# A helical minibinder on an acidic surface

Surface carboxylates are comfortable in water, and a binder that covers them must replace the hydrogen bonds it displaces. That was the problem posed by this site on a DUF1203 domain-containing protein from Stappiaceae, where acidic side chains lay along a strand, a loop and a helix, interspersed with hydrophobic ones.

Target sequence: MFQVHPLPAGSFAHLYSMSDEDLAARNVQVHLSDGAFPCRVSLADAAEGERVFLLNFEHQPGDTPYRSRHAVFVKDGAVEDHPLPGSVPACIASRFLSVRAFDKTHEMVDADVIEGSDVQDLIATFFADPKVDYLHLHYARRGCFAAKVTRSVG

Starting binder, a 71-residue minibinder: GPPVSEAVMEELRRLAEEYLRRMGDEAREYIEALLRKARFDKRAARQLRILLAKGAPPEKIRRLYRRFVLQ

Predicted structure:
């Protein structure tokens, strides 16, 4: 059993009150969603016309060669959604994914790419290996971080 | 890295036989090519096992073939 985690809203809430000028000064772009802008906090595509922030985020801060930053979308005003254990949000399951497996030292110990509709089985496969501590899901085309996955006891 | 173990290959062949018995022959040639690739590519072996065990539609087997066997 596994848990998909949203990014915490607290990491981005300061953006919700900023002017467009202040956002631009911080290299945060504002986009209007076309319905296919997957928010990392709400774990859903932002509805058409909603404001979405695009910003660089350090999704892997571990002190290893795999330390990584990438662009992420966060819907203006997003509230965290926490999927049920064993569930994968549609905004992730509908896309082609890169799945990256990390150990307790934050080293990447395995990785694969898969259609999102099959990602539950790949997650189970990776978590059968006791070296694996957690996973990161990335959208495969542009490589953007989508979500962290951990084992769940249910 | 090293070739996939005989135990893994034996499991894949068993799953392939069961899949073809249940789902028919549509994907037979793709599965045979994927089994040859899986001997030396652990990711092909892993993903083929997933699709065979869950009884995936033949079209998903064909897409896997295109990814791992065709360039």

Every structure and binding outcome described here was predicted by computer, and none was measured.

The binder's third helix presented R43, R46 and Q47 to the target strand around D110 and D112, I50 to the target helix at D121 and L122, and K54 to D118 and D121. From its fourth helix, K60 reached the target loop at S117 and D118, R63 paired with E115, and R67 met F96 and the backbone of V113. Each variant was built on the current lead and compared with it.

## The strand at D112 and the binder's periphery

The first variant combined R43->Y with L70->E and was more likely to bind, by the model. R43 had formed a salt bridge with the target's D110 and a hydrogen bond to the backbone of A111, whereas tyrosine kept only the packing against D112. Binder position 70, in a loop, made no lasting contact in either form. Elsewhere, the binder's R49 gained a hydrogen bond to T125, and R67 lost its bond to V113. The salt bridge at 43 appeared dispensable, although neither mutation could be credited alone. This variant became the lead.

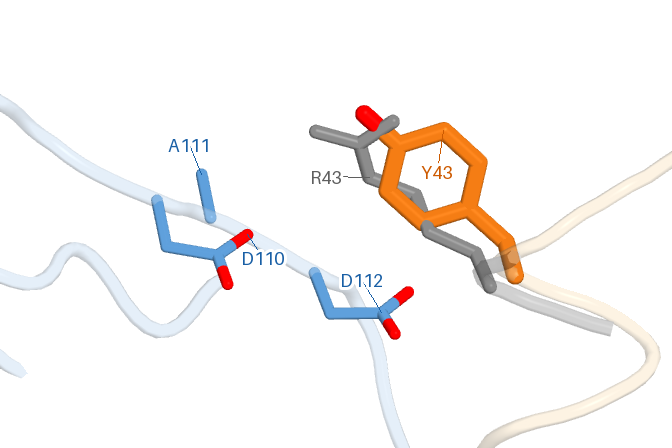
R43->Y beside D110, A111 and D112, with the old side chain in gray, the new one in orange and target residues in blue. Here and below, any dashes link polar atoms that lie close in one sampled model; the text counts only contacts that most of the models share.

R36->E with F40->G raised the modelled likelihood of binding again, and both were carried forward. These second-helix positions had no steady hold on the target before or after, and the bond from R49 to T125 disappeared. The contacts did not explain the gain.

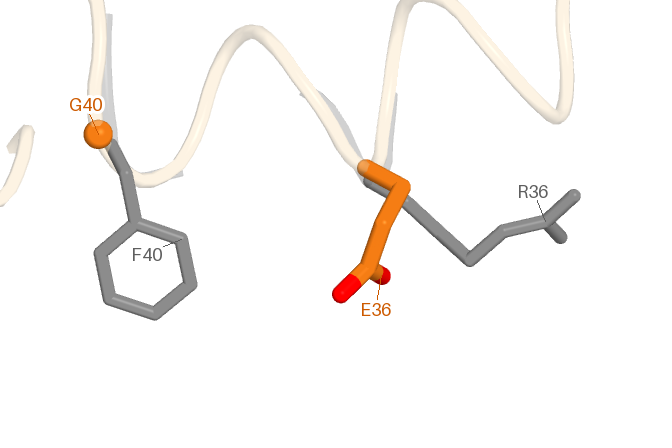
R36->E and F40->G, with no target residue near enough to be drawn.

## The target helix, its loop and the adjoining strand

P2->R with K60->R was less likely to bind, according to the model. Binder position 2 stayed clear of the interface. Arginine at 60 preserved the salt bridge to the target's D118 but lost lysine's packing there and its hydrogen bond to S117, while K54 stopped packing against D121. The broad guanidinium group may have fitted the loop less well than a compact ammonium group.

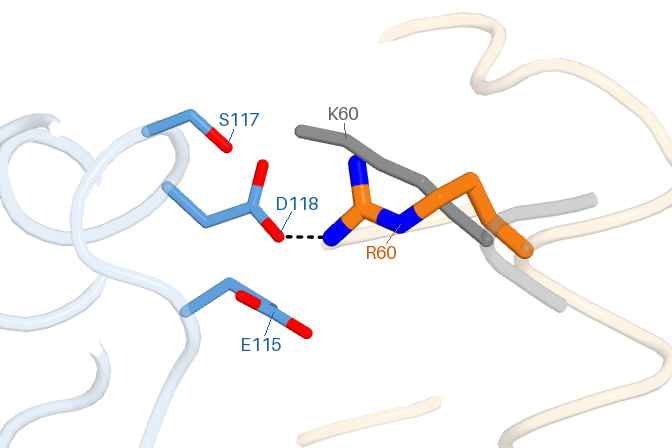
K60->R near the target's E115, S117 and D118.

The model also judged Q47->K with I50->M less likely to bind. Q47 had packed against D112 and hydrogen-bonded to both that residue and the V113 backbone. Lysine kept the backbone bond, formed a salt bridge with D112 and lay against I114, while methionine retained isoleucine's partners, D121 and L122. However, the binder's R46 lost its bond to A111 and its packing on D112, and K60 released S117. The new ion pair seemingly did not repay these losses.

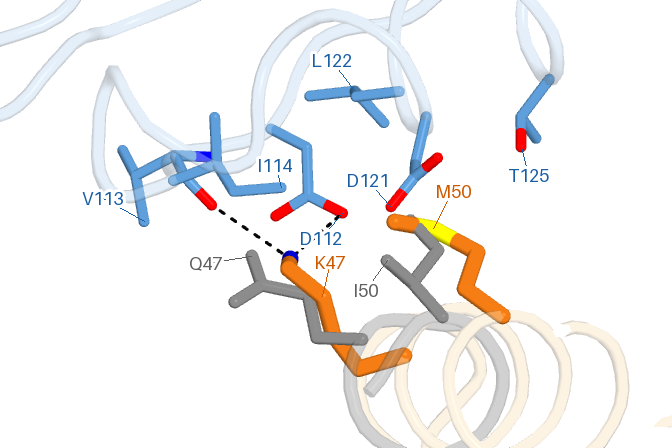
I50->M and Q47->K among the target's D112, V113, I114, D121, L122 and T125.

Q47->R alone made binding far less likely in the model. Arginine reached the V113 backbone and I114 but did not engage D112, despite its opposite charge. R46 again lost its A111 bond and D112 packing, and I50 came away from L122. A long cation at 47 probably disturbed its neighbors on the helix.

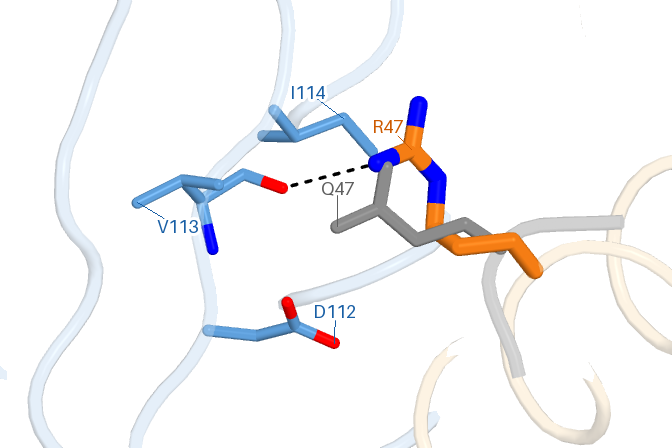
Q47->R beside the target's D112, V113 and I114.

With K54->Q, the predicted chance of binding fell. Lysine had paired with the target's D118 and D121 and packed against the latter, whereas glutamine offered only a hydrogen bond to D121. R46 and K60 also lost contacts. A neutral amide appeared a poor substitute for a cation between neighboring carboxylates.

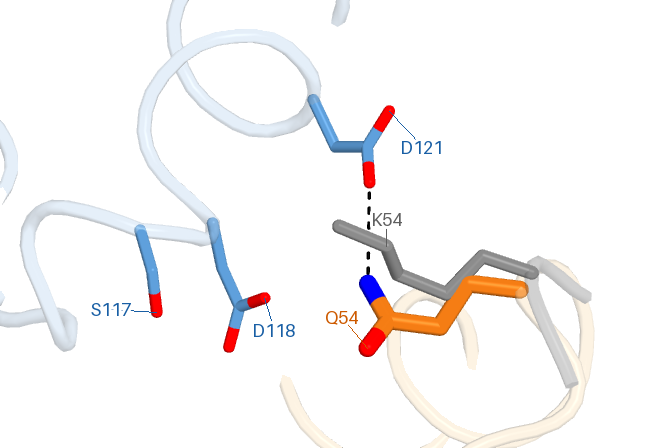
K54->Q near the target's S117, D118 and D121.

Q47->D was likewise less likely to bind, by the model. Glutamine's hydrogen bonds gave way to a carboxylate close to the target's D112, and the binder's Y43 no longer rested on that residue. Repulsion between like charges was the probable cause.

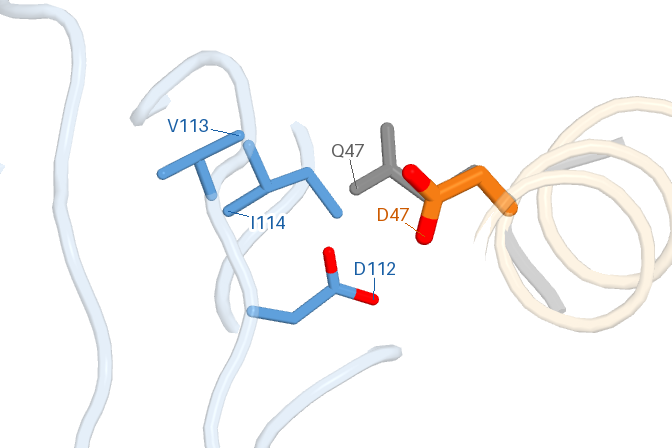
Q47->D beside the target's D112, V113 and I114.

Pairing Q47->L with I50->F left the binder far less likely to bind in the model. No reliable arrangement of the complex emerged, so new contacts could not be read. Leucine could not supply glutamine's hydrogen bonds, and phenylalanine may have been too bulky against D121 and L122, but their effects were not separated.

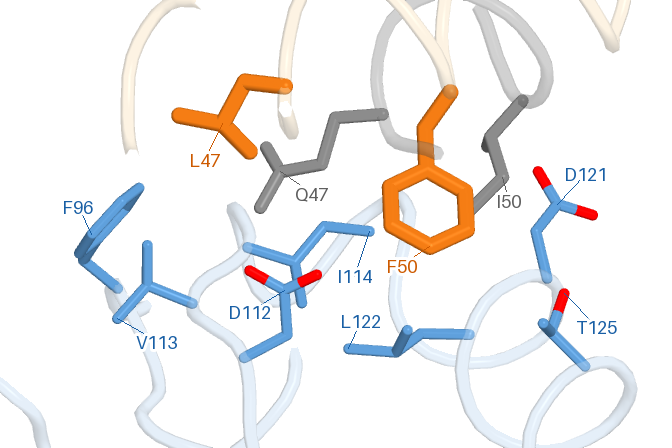
I50->F and Q47->L with the target's F96, D112, V113, I114, D121, L122 and T125.

## The strand from D110 to E115 and its flanks

For R67->Y, the model made binding far less likely. In the current lead, R67 was again donating a hydrogen bond to the target's V113 backbone. Tyrosine merely grazed V113, and the binder's K60 lost its packing against D118. A rigid ring was perhaps hard to accommodate where a flexible chain had reached the strand.

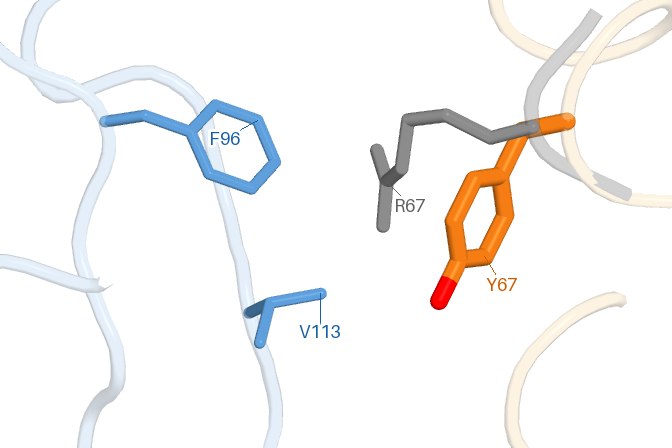
R67->Y near the target's F96 and V113.

I50->V with R67->L was also much less likely to bind, by the model, which could not place this binder with confidence. Valine shortened the side chain that had rested on D121 and L122, and leucine had no side-chain donor for the V113 backbone. Either change could have been responsible.

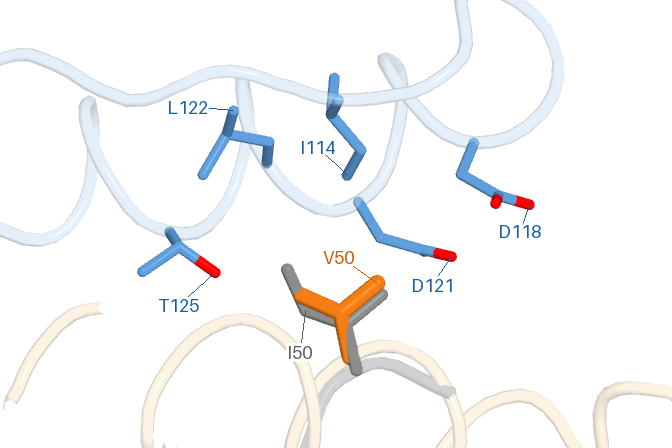
I50->V among the target's I114, D118, D121, L122 and T125.

The modelled likelihood of binding dropped steeply with K42->L and K60->A. The binder's K42 had only brushed D110, and leucine made no lasting contact. Alanine at 60 gave up all of lysine's interactions with S117 and D118. In addition, R63 parted from E115, and R46 lost its A111 bond and D112 packing. Releasing the target loop was the more plausible cause, although it was not tested alone.

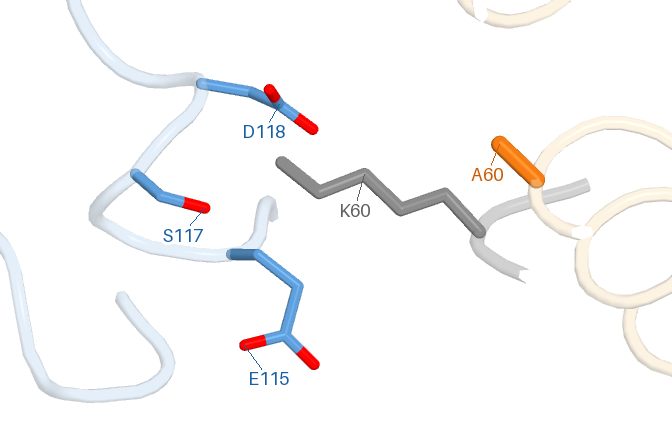
K60->A near the target's E115, S117 and D118.

Y43->R with P57->S gave a variant that the model considered less likely to bind. The restored arginine packed against D112 and regained the bond to the A111 backbone, but not the original salt bridge with D110. Binder position 57 made no steady contact. The result was consistent with a preference for tyrosine at 43, though replacing a loop proline could also have loosened the binder.

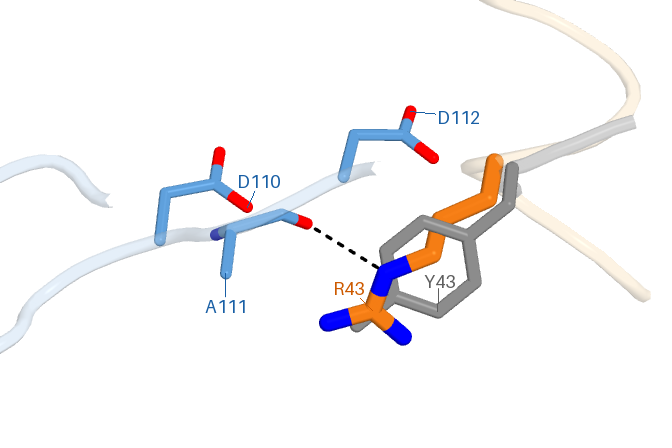
Y43->R beside the target's D110, A111 and D112.

R63->Q with R67->S lowered the predicted likelihood of binding. Neither replacement held the target, so the E115 salt bridge and V113 backbone bond vanished. K60 lost its S117 bond and D118 packing, while K42 gained a salt bridge with D110. The decline was milder than with R67->Y, suggesting that tyrosine's penalty involved more than a missing hydrogen bond.

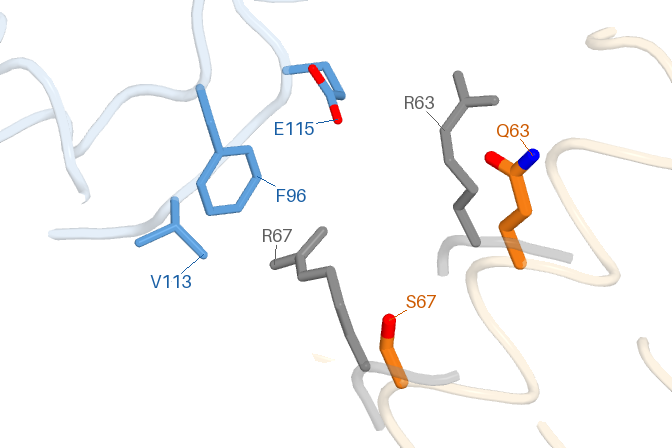
R67->S and R63->Q near the target's F96, V113 and E115.

Q47->N was more likely to bind, by the model, and became the current lead. One methylene shorter than glutamine, asparagine kept the hydrogen bond to D112 but gave up the packing there and the bond to V113. The binder's I50 now also packed against the target's I114. The smaller amide may have satisfied the carboxylate while leaving room for closer hydrophobic contact.

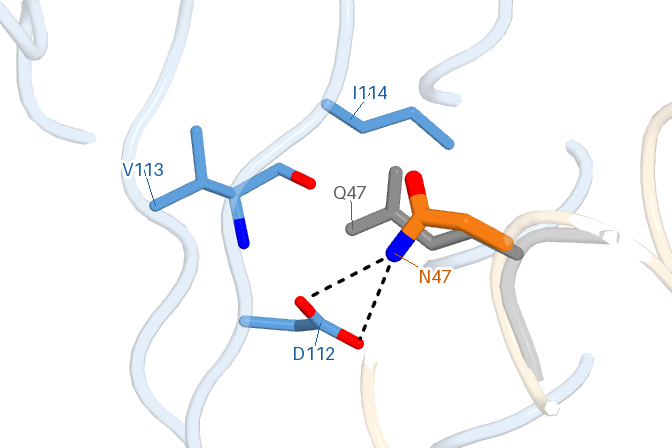
Q47->N beside the target's D112, V113 and I114.

Combining R46->H with N47->M made predicted binding far less likely and left no dependable pose. R46 had formed salt bridges with D110 and D112, bonded to the A111 backbone and packed against D112 and F126. Histidine, shorter and mostly neutral, probably could not span these partners, and methionine lacked asparagine's donor for D112. Their separate costs remained unknown.

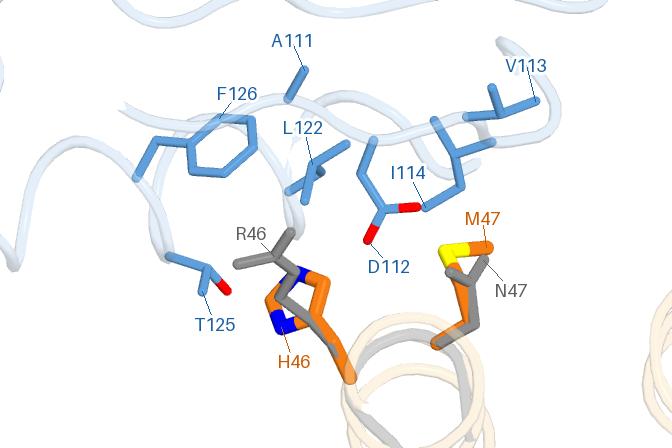
R46->H and N47->M, laid onto the earlier design's pose, with the target's A111, D112, V113, I114, L122, T125 and F126.

N47->V with R63->H was less likely to bind, in the model's estimate. Valine traded the D112 hydrogen bond for packing against I114, and histidine scarcely reached E115, arginine's former partner. Elsewhere in the binder, R46 gained contact with L122, K60 paired with E115 and R67 paired with D112. These rearrangements apparently failed to compensate.

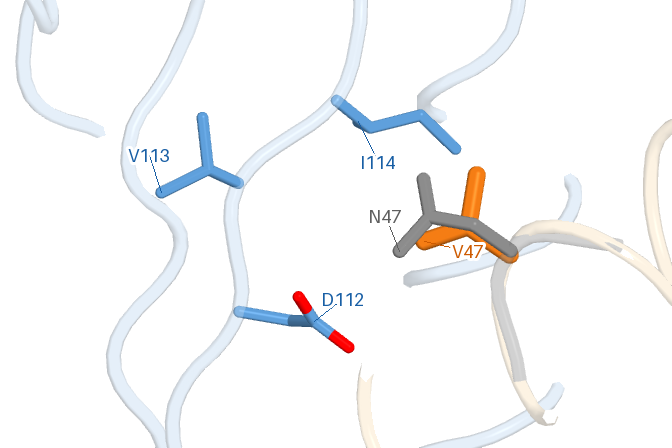
N47->V beside the target's D112, V113 and I114.

## The whole interface

The best design carried R36->E, F40->G, R43->Y, Q47->N and L70->E. By the model, it was far more likely to bind than the starting binder, and its interface was predicted with confidence.

Final sequence: GPPVSEAVMEELRRLAEEYLRRMGDEAREYIEALLEKARGDKYAARNLRILLAKGAPPEKIRRLYRRFVEQ

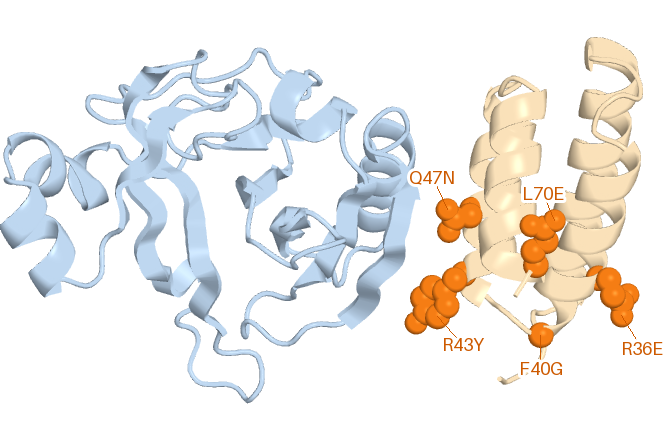
The final complex, with the target in pale blue, the binder in pale orange and side chains that differ from the start as orange spheres.

The predictions favored long cationic side chains at particular binder positions: R46 between the target's D110 and D112, K54 between D118 and D121, K60 at S117 and D118, R63 at E115, and R67 at F96 and the V113 backbone. Single mutations supported K54 and R67 directly, while the evidence for the others came from paired changes.

Between these charges, the model preferred a short, neutral hydrogen-bond donor, N47, facing D112, and a branched aliphatic residue, I50, against I114, D121 and L122. Tyrosine at 43 covered D112, although its benefit was never isolated.

The predictions argued against charge of either sign at 47, a neutral amide at 54 and tyrosine at 67. Less certainly, they disfavored hydrophobic residues at 47, resizing I50, and replacing R46, K60 or R63. Even on this acidic surface, positive charge appeared useful only where it could reach a partner without displacing its neighbors.